User: My target is the bacterial enzyme 2-dehydro-3-deoxy-6-phosphogalactonate aldolase: MTREIIAILRGLTTAEAEPVADALINAGITKIEVPLNSPDPFETIRRMIVHAGNRALIGAGTVLDPVQVGQLREIGAGMVVSPDCNPRVIAATKAAGMLSYPGVMTATEAFTALRNGADGLKFFPAFKLGLDGLSALKAVLPPEAATYAVGGVGPAEFGAWLKAGITGFGIGSALFKPGMSVPEIADRAAEMVAAWDAATG

My starting nanobody is: EVQLLESGGGLVQPGGSLRLSCAASGRTLSDSFMAWFRQAPGKERELVSEISSGGSLYYADSVKGRFTISRDNSKNTLYLQMNSLKPEDTAVYYCNARIIERRELYNYWGQGTLVTVSS

A model of the two together, with the target as the first chain:
């Protein structure tokens, strides 16, 4: 069973693509996105896809435009993560055979995303929603809707959010910042995996 | 154990035609996205053509009007008809299938079939 942890590698450089992917995959984090506001992001993602093969699901974050979805399709990406809920991006993602994770904070955005075929709802920023906000939204969402907490939620909070019914997490700066060494990334990935395993065990 | 087996590659003169086949086994792929990618010597692998689970078609600009993707779900087989071949089409052609299930993406690749376009 794969862990529902999506690594968010904002600012990753092309030279870092393969060694950082290996560090995450070896630790057991196999869902990886590179935000499109990173350096040379399509080349970085393409190299990561070729290197990782079937060992990981690789995609992009900060995807705001259907044209970008087309570019991701052409390099073989597997998922599209967005900060907003744009039905055109969601529809383009599904038409291209990729997983769609749009950002939402309200019931209207959540249902808009689901009606357009989103595979999971990214609650962003999660610290502003909180556990009470999550519980309130889940009372009206379809029970099968997958939900991901992103922004200000780390390994210490995994247990509480999972108990409240979150599906998974998107983890950014707690896992990766520009300039961080590969061994440090590996250590942080191991911490995330251990916290996940303790909370789901 | 999904397997994709490409066939139909070979040596052909410029302007000639070939039909590639990709036989899938281990799983029915009628509800998948299926594609042909190619990799020329010294170049990166690129998407050539795709047929969606719903039957929508995609062609790269470099092959549009010359190549036709199709599939026969009863035979679990993907095809690429390649007409008006050019030396630039020389590459190893790979069959690809993608299936999304419960927020997982299963991605399968064949071993490839070589197409050489040369006089």
């Amino acid at each position: 069973m794969t862990r529902e942890i999506i690594a968010i590698l904002r600012g990753l450089t092309t030279a870092e693509a393969e060694p950082v992917a290996d560090a995450l995959i070896n630790a057991g984090i196999t869902k990886i996105e590179v935000p499109l506001n990173s350096p040379d992001p399509f080349e970085t993602i393409r190299r990561m896809i070729v290197h990782a093969g079937n060992r990981a699901l690789i995609g992009a974050g900060t995807v705001l435009d259907p044209v970008q979805v087309g570019q991701l399709r052409e390099i073989g990406a597997g998922m599209v993560v967005s900060p907003d809920c744009n039905p055109r991006v969601i529809a383009a993602t599904k038409a291209a055979g990729m997983l769609s994770y749009p950002g939402v904070m309200t019931a209207t955005e959540a249902f808009t995303a689901l009606r357009n075929g989103a595979d999971g709802l990214k609650f962003f920023p999660a610290f502003k929603l909180g556990l009470d906000g999550l519980s309130a939204l889940k009372a009206v969402l379809p029970p099968e809707a997958a939900t991901y907490a992103v922004g200000g939620v780390g390994p210490a909070e995994f247990g509480a959010w999972l108990k409240a019914g979150i599906t998974g997490f998107g983890i950014g700066s707690a896992l990766f910042k520009p300039g961080m060494s590969v061994p440090e990334i590996a250590d942080r990935a191991a911490e995330m995996v251990a916290a996940w395993d303790a909370a789901t065990g | 154990e999904v397997q994709l087996l490409e066939s139909g590659g070979g040596l052909v003169q410029p302007g000639g035609s070939l039909r590639l086949s990709c036989a899938a086994s281990g799983r029915t792929l009628s509800d998948s996205f299926m594609a042909w990618f190619r990799q020329a010597p010294g170049k990166e692998r690129e998407l050539v053509s795709e047929i969606s689970s719903g039957g929508s078609l995609y062609y790269a600009d470099s092959v549009k009007g010359r190549f036709t993707i199709s599939r026969d779900n009863s035979k679990n087989t993907l095809y690429l008809q390649m007409n008006s071949l050019k030396p630039e089409d020389t590459a190893v052609y790979y069959c690809n299938a993608r299936i999304i299930e419960r927020r997982e993406l299963y991605n399968y690749w064949g071993q490839g079939t070589l197409v050489t376009v040369s006089s």

How does it sit on the target?

Advisor: It covers neighboring helices, loops and strands. Numbering runs sequentially along each chain, without an antibody scheme. The binder's Phe33, Arg98 and Ile100 meet target Ala95 through Leu99, while its Leu47, Glu50 and Tyr58 gather around target Arg73 and Glu74. In its CDR3 loop, Arg103 and Glu104 form salt bridges with target Glu4 and Lys31, respectively. All structures and binding effects here come from computation, not laboratory measurement.

User: Call the best design so far the template. Is binding worse after R103F+E104N, which replaces those charged CDR3 residues?

Advisor: Yes, it is predicted to be far worse, and the variant cannot be placed reliably on the target. Neutral side chains cannot keep the salt bridges, a plausible cause, though the replacements' separate effects are unknown.

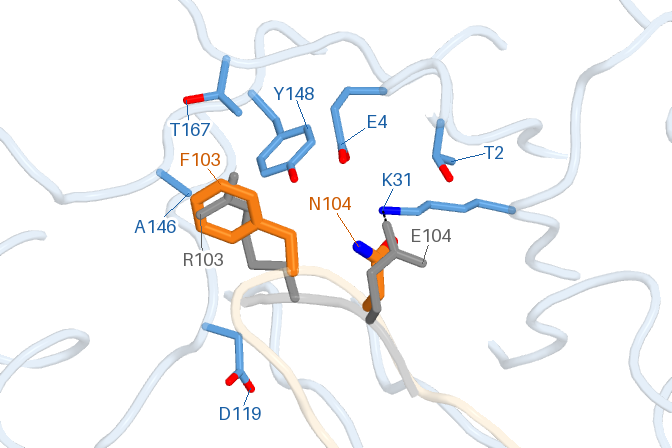
R103F+E104N near target Glu4, Lys31 and Tyr148, with old side chains gray, new ones orange and target residues blue. In every panel, a dashed line is a polar contact in that particular model; some don't hold up in repeat predictions, and the text doesn't count them.

User: In CDR1, Phe33 rests against target Ala95, Ala96 and Gly97, while Asp31 has no lasting contact. True or false: D31N+F33A strengthens binding.

Advisor: False; predicted binding gets weaker. Neither new residue holds a contact, although binder Arg98 gains a hydrogen bond to the target's Ala77 backbone. Alanine is probably too small to cover the surface under the ring.

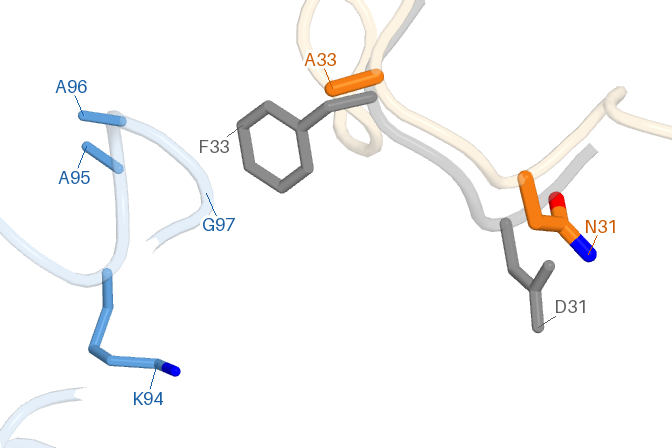
D31N+F33A, with target Lys94 through Gly97.

User: Binder Tyr58 touches target Arg73 and hydrogen-bonds to Glu74, and binder Arg98 bonds to the target backbone at Ala96 and Gly97. What would you expect from Y58R+R98K?

Advisor: Expect much weaker binding, with no dependable pose. The new arginine may repel target Arg73, and lysine lacks arginine's broad, flat array of hydrogen-bond donors. Either could matter.

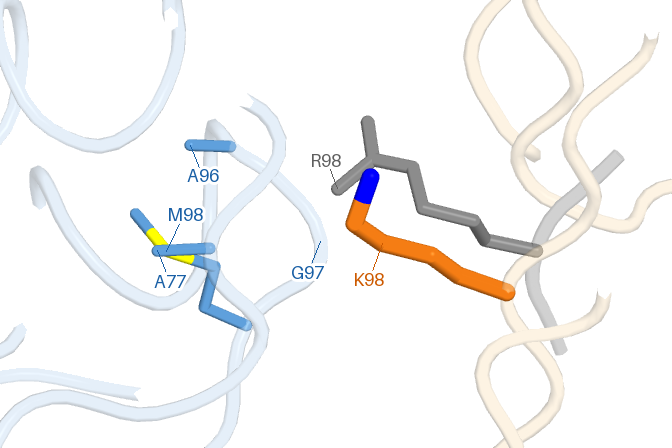
R98K beside target Ala77, Ala96 and Gly97.

User: F33N+R98Q changes the ring and the arginine that meet target Ala96 and Gly97. Is it worse than the template?

Advisor: Yes, far worse in the prediction, and no clear binding position emerges. The smaller amides probably give up both ring packing and arginine's reach to that backbone.

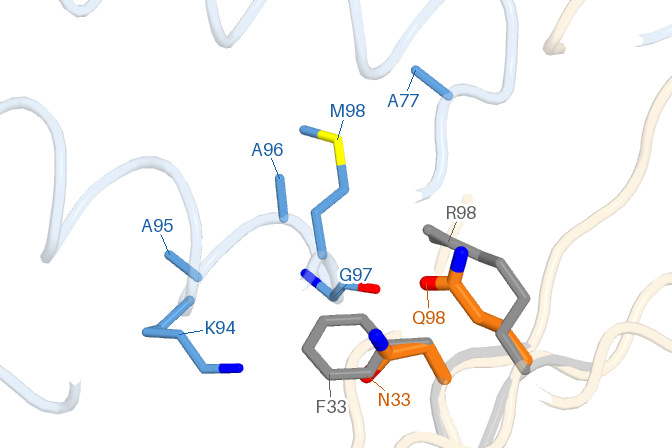
F33N+R98Q laid onto the earlier design's pose, near target Ala77 and Lys94 through Met98.

User: True or false: F33L alone, replacing the ring over target Ala95 through Gly97, strengthens binding.

Advisor: False; modelled binding weakens. Binder Leu33 packs only against target Ala96. Binder Arg98 adds bonds to the target backbone at Gly76 and Ala77, while binder Asn107 loses its backbone bond to target Asn54. Hydrophobicity alone seems insufficient, since a branched side chain covers less of this patch than a flat ring.

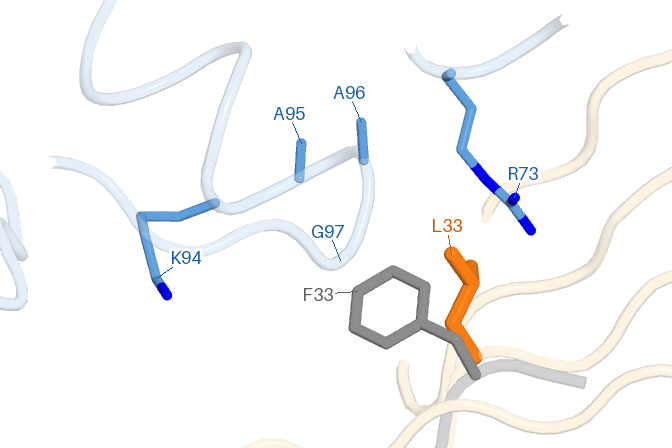
F33L with target Arg73 and Lys94 through Gly97.

User: What would you expect from F33W+N107Q, changing that same ring and the CDR3 residue whose backbone bonds to target Asn54?

Advisor: Expect stronger binding, probably, so this becomes the template. Binder Trp33 lies against target Gly97 and hydrogen-bonds to the backbone of Lys94 and Ala95, while binder Gln107 has no stable contact. Binder Arg98 trades its bond to target Ala96 for bonds to Gly76 and Ala77. Tryptophan's broad ring and NH donor plausibly suit exposed backbone, but this step does not isolate it.

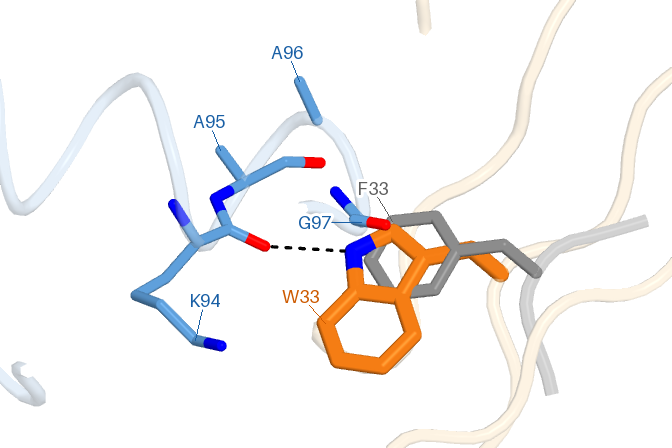
F33W beside target Lys94 through Gly97.

User: Binder Glu50 pairs with target Arg73, and binder Arg98 now bonds to target Gly76, Ala77 and Gly97. Is binding worse after E50Q+R98K?

Advisor: Yes, it is computed to be far worse. Binder Gln50 hydrogen-bonds to target Arg73 and the Ala96 backbone, but the salt bridge is gone. Binder Lys98 only grazes the surface. Losing either the charge pair or arginine's backbone bonds could explain the drop.

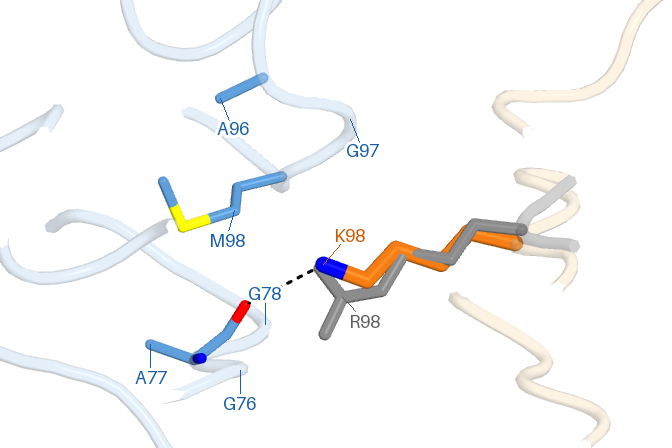
R98K among target Gly76, Ala77, Ala96 and Gly97.

User: Binder Arg103 pairs with target Glu4 and touches Asp119 and Ala146, while binder Glu104 sits near that same negative Glu4. True or false: R103M+E104D strengthens binding.

Advisor: False; predicted binding falls sharply, leaving no trustworthy pose. Methionine removes the positive charge while aspartate keeps the negative one, which probably suits this acidic patch poorly.

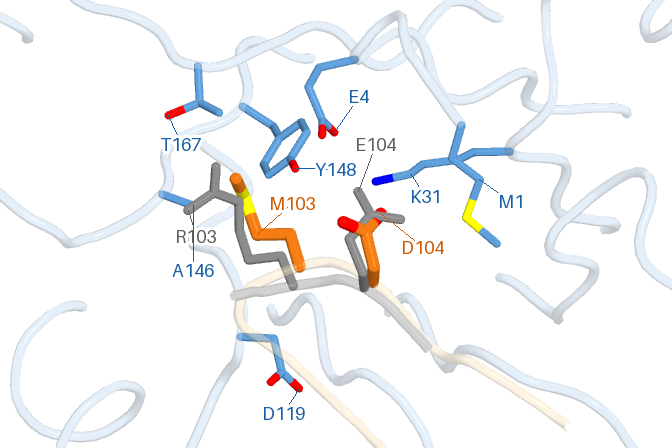
R103M+E104D near target Glu4, Lys31 and Asp119.

User: Thr28 in CDR1 has no steady partner, and Leu105 in CDR3 rests on target Leu57 and Gly78. What would you expect from T28S+L105G?

Advisor: Expect stronger binding, and both replacements enter the template. Binder Ser28 remains unengaged, and Gly105 just brushes target Leu57 and Leu99. The binder's framework Phe37 now meets target Ile75 and Gly76, although its Trp33 and Arg98 lose some backbone bonds and its Glu44 nears the like-charged target Glu43. Removing leucine's bulk may let the framework settle closer, but a contribution from serine cannot be excluded.

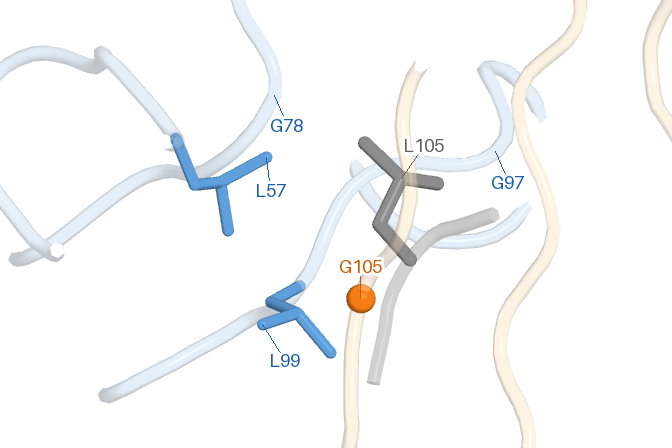
L105G beside target Leu57, Gly78 and Leu99.

User: With that glycine only skimming target Leu57 and Leu99, is G105N worse than the template?

Advisor: Yes, it is predicted to bind worse. Binder Asn105 bonds to the target backbone at Gly78 and Gly97, and binder Arg103 regains a salt bridge to target Glu4 that the template lacks. However, framework Phe37 leaves target Ile75 and Gly76, and framework Arg45 leaves target Val50. A side chain here may prop the framework away, costing more than the new bonds return.

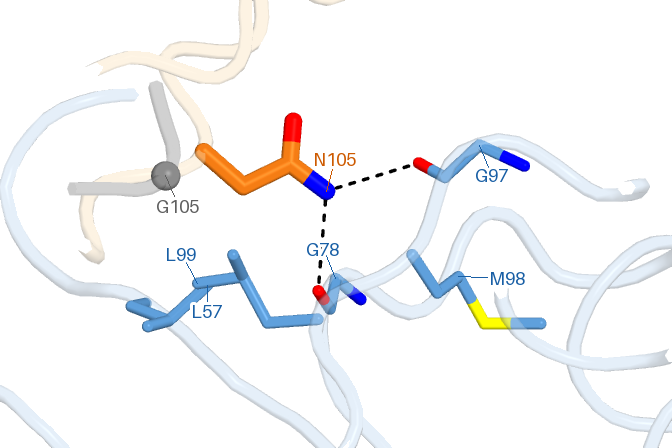
G105N with target Gly78, Gly97 and Leu99.

User: In CDR2, Glu50 pairs with target Arg73, and Gly54 has no regular contact. True or false: E50D+G54D strengthens binding.

Advisor: False; computed binding gets weaker. Binder Asp50 keeps the salt bridge, and Asp54 finds no partner. Binder Arg98 regains backbone bonds, but the binder's Trp33, Phe37 and Ile100 lose interactions with target Ala95, Ile75 and Gly97, respectively. Perhaps the shorter acid shifts the binder in reaching its partner.

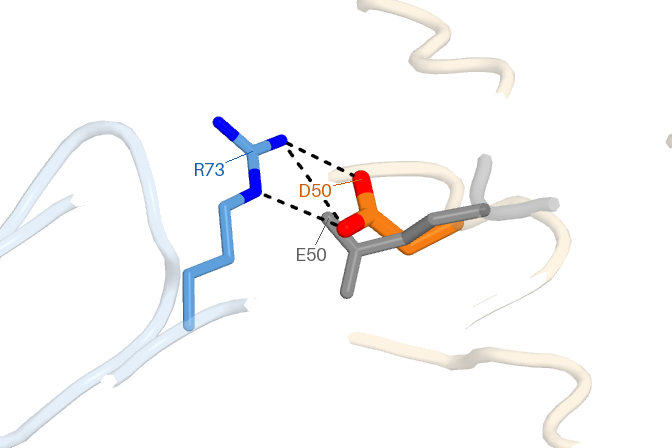
E50D beside target Arg73.

User: What would you expect from G54D alone, at that position away from the contacts?

Advisor: Expect stronger binding, so it is carried forward. Binder Asp54 still makes no steady contact, and the contacts do not explain the gain. The result does point to E50D as the harmful replacement in the previous step.

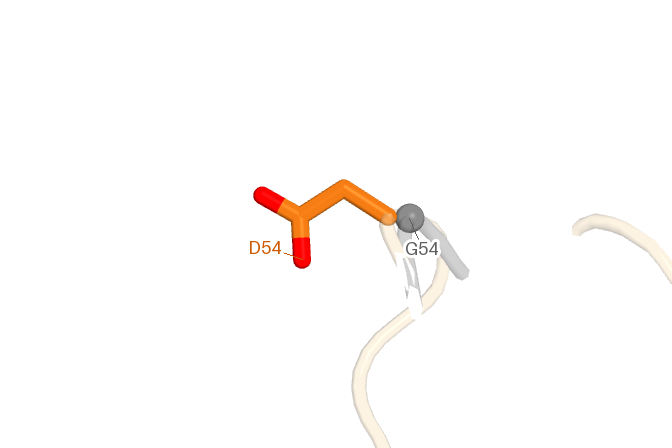
G54D, with no target residue close enough to be drawn.

User: Tyr108 in CDR3 lightly touches target Asn54. Is binding worse after Y108F?

Advisor: No, it is predicted to be about the same, and the template keeps tyrosine. Phenylalanine makes the same glancing contact, suggesting that the hydroxyl contributes little.

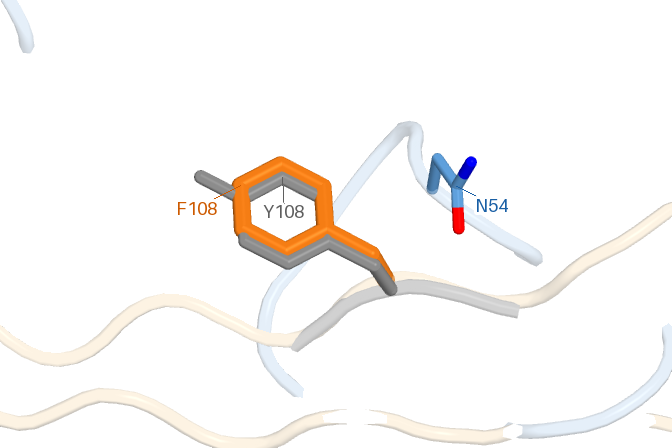
Y108F beside target Asn54.

User: Binder Tyr58 leans on target Arg73, and binder Arg98 now bonds to the target's Ala96 backbone. True or false: Y58D+R98M strengthens binding.

Advisor: False; modelled binding is much weaker. Binder Asp58 loses touch, and Met98 rests on target Gly78. The binder's Trp33, Phe37 and Ile100 also lose contacts. Methionine's side chain cannot donate hydrogen bonds and aspartate offers no ring to pack, so both may contribute.

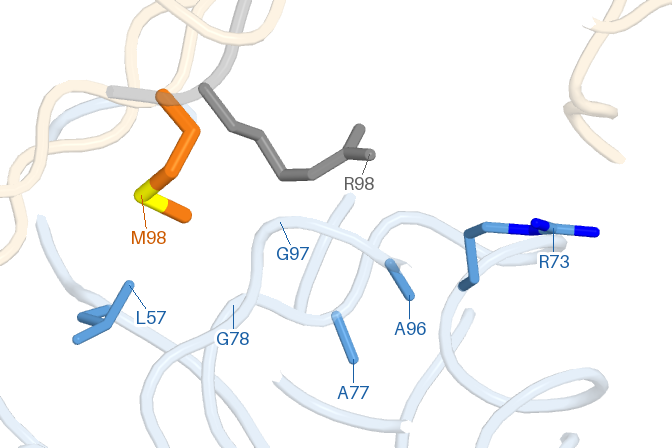
R98M among target Gly78, Ala96 and Gly97.

User: In the current template, binder Gln107 hydrogen-bonds to the target's Gly76 backbone. What would you expect from Q107R?

Advisor: Expect much weaker binding. Binder Arg107 keeps that bond, adds another to target Ala77 and packs against target Leu57, Gly76 and Gly78, while binder Arg103 leaves target Asp119. These richer contacts do not readily explain the loss, though burying a charge without an acidic partner may be costly.

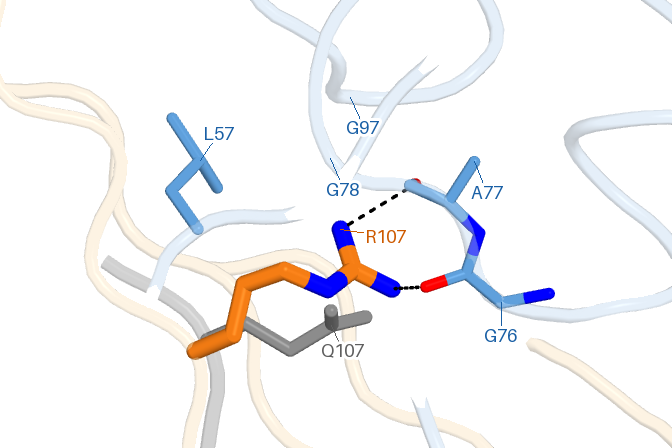
Q107R near target Leu57 and Gly76 through Gly78.

User: Binder Ile100 lies against target Gly97, Met98 and Leu99. Is I100F worse than the template?

Advisor: Yes, far worse by prediction. The ring touches the same residues, but the binder's Trp33 and Arg98 lose their backbone bonds, and its Phe37 leaves target Ile75. The extra bulk probably pushes neighboring contacts apart.

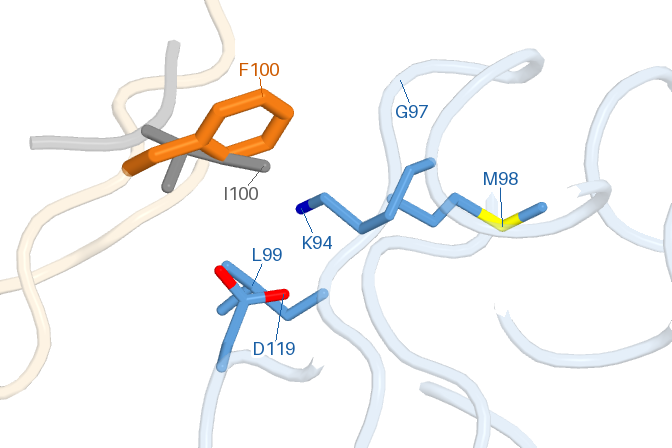
I100F beside target Gly97, Met98 and Leu99.

User: True or false: R98Y, replacing the arginine bonded to the target's Ala96 backbone, strengthens binding.

Advisor: False; predicted binding is far weaker, and the pose is too uncertain to interpret. A rigid ring probably cannot reach the backbone oxygen as flexible arginine does.

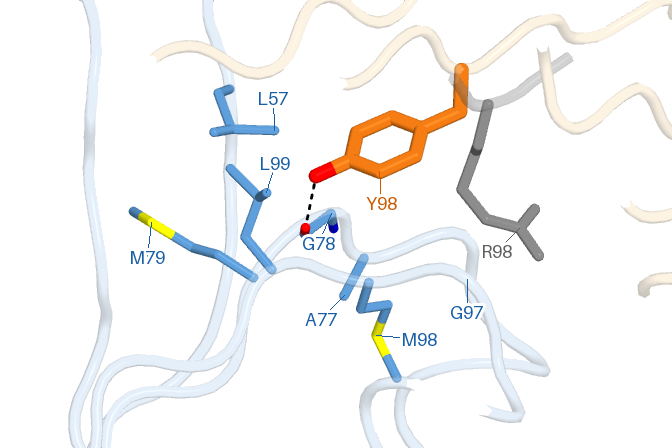
R98Y with target Leu57, Ala77, Gly78 and Gly97.

User: What would you expect from R98Q, putting an amide at that same contact with target Ala96?

Advisor: Expect much weaker binding. Binder Gln98 touches target Gly97 without the backbone bond. Binder Asn96 gains a hydrogen bond to target Arg73, but the binder's Phe37, Ile100 and Arg103 lose packing. Glutamine can donate hydrogen bonds, so arginine's length and charged, planar tip probably matter too.

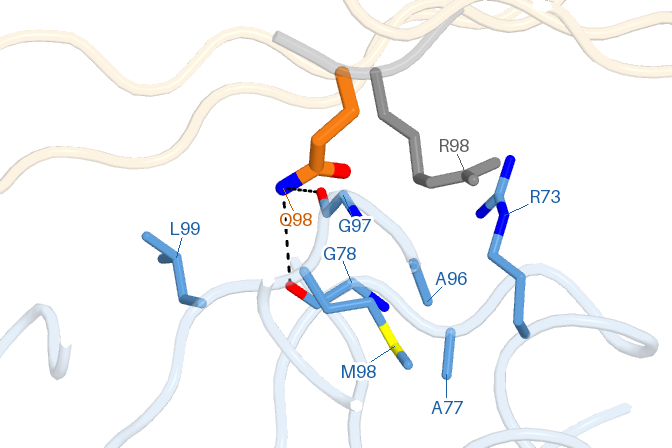
R98Q near target Arg73, Ala96 and Gly97.

User: Which design comes out best, and what does this target want from a binder?

Advisor: The best carries T28S+F33W+G54D+L105G+N107Q and is predicted to bind far better than the start, with a confidently modelled interface: EVQLLESGGGLVQPGGSLRLSCAASGRSLSDSWMAWFRQAPGKERELVSEISSDGSLYYADSVKGRFTISRDNSKNTLYLQMNSLKPEDTAVYYCNARIIERREGYQYWGQGTLVTVSS

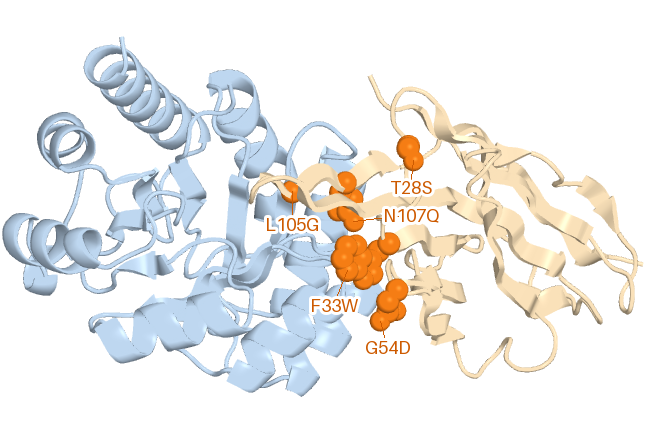
The whole final complex, with the target pale blue, the binder pale orange and side chains that differ from the start as orange spheres.

The predictions favor a close fit to the target backbone from Ala95 to Leu99. On the binder, that means a broad aromatic at 33, with tryptophan in the best design, arginine at 98 to donate hydrogen bonds, and compact isoleucine at 100. Every variant lacking Arg98 has much weaker predicted binding.

Around target Arg73, they favor keeping the reach and charge of binder Glu50, and probably the ring of Tyr58. The framework's Phe37, Arg45, Leu47 and Trp109 add packing, which glycine at binder position 105 may help accommodate. Binder Asp54 helps for reasons the contacts leave open, and binder Arg103 and Glu104 look worth keeping, although they are only ever changed together.

The predictions argue against shrinking binder position 33, shortening the acid at 50, or placing phenylalanine at 100, asparagine at 105 or arginine at 107. Added local contacts can accompany weaker predicted binding, so judge each replacement by how the whole interface responds.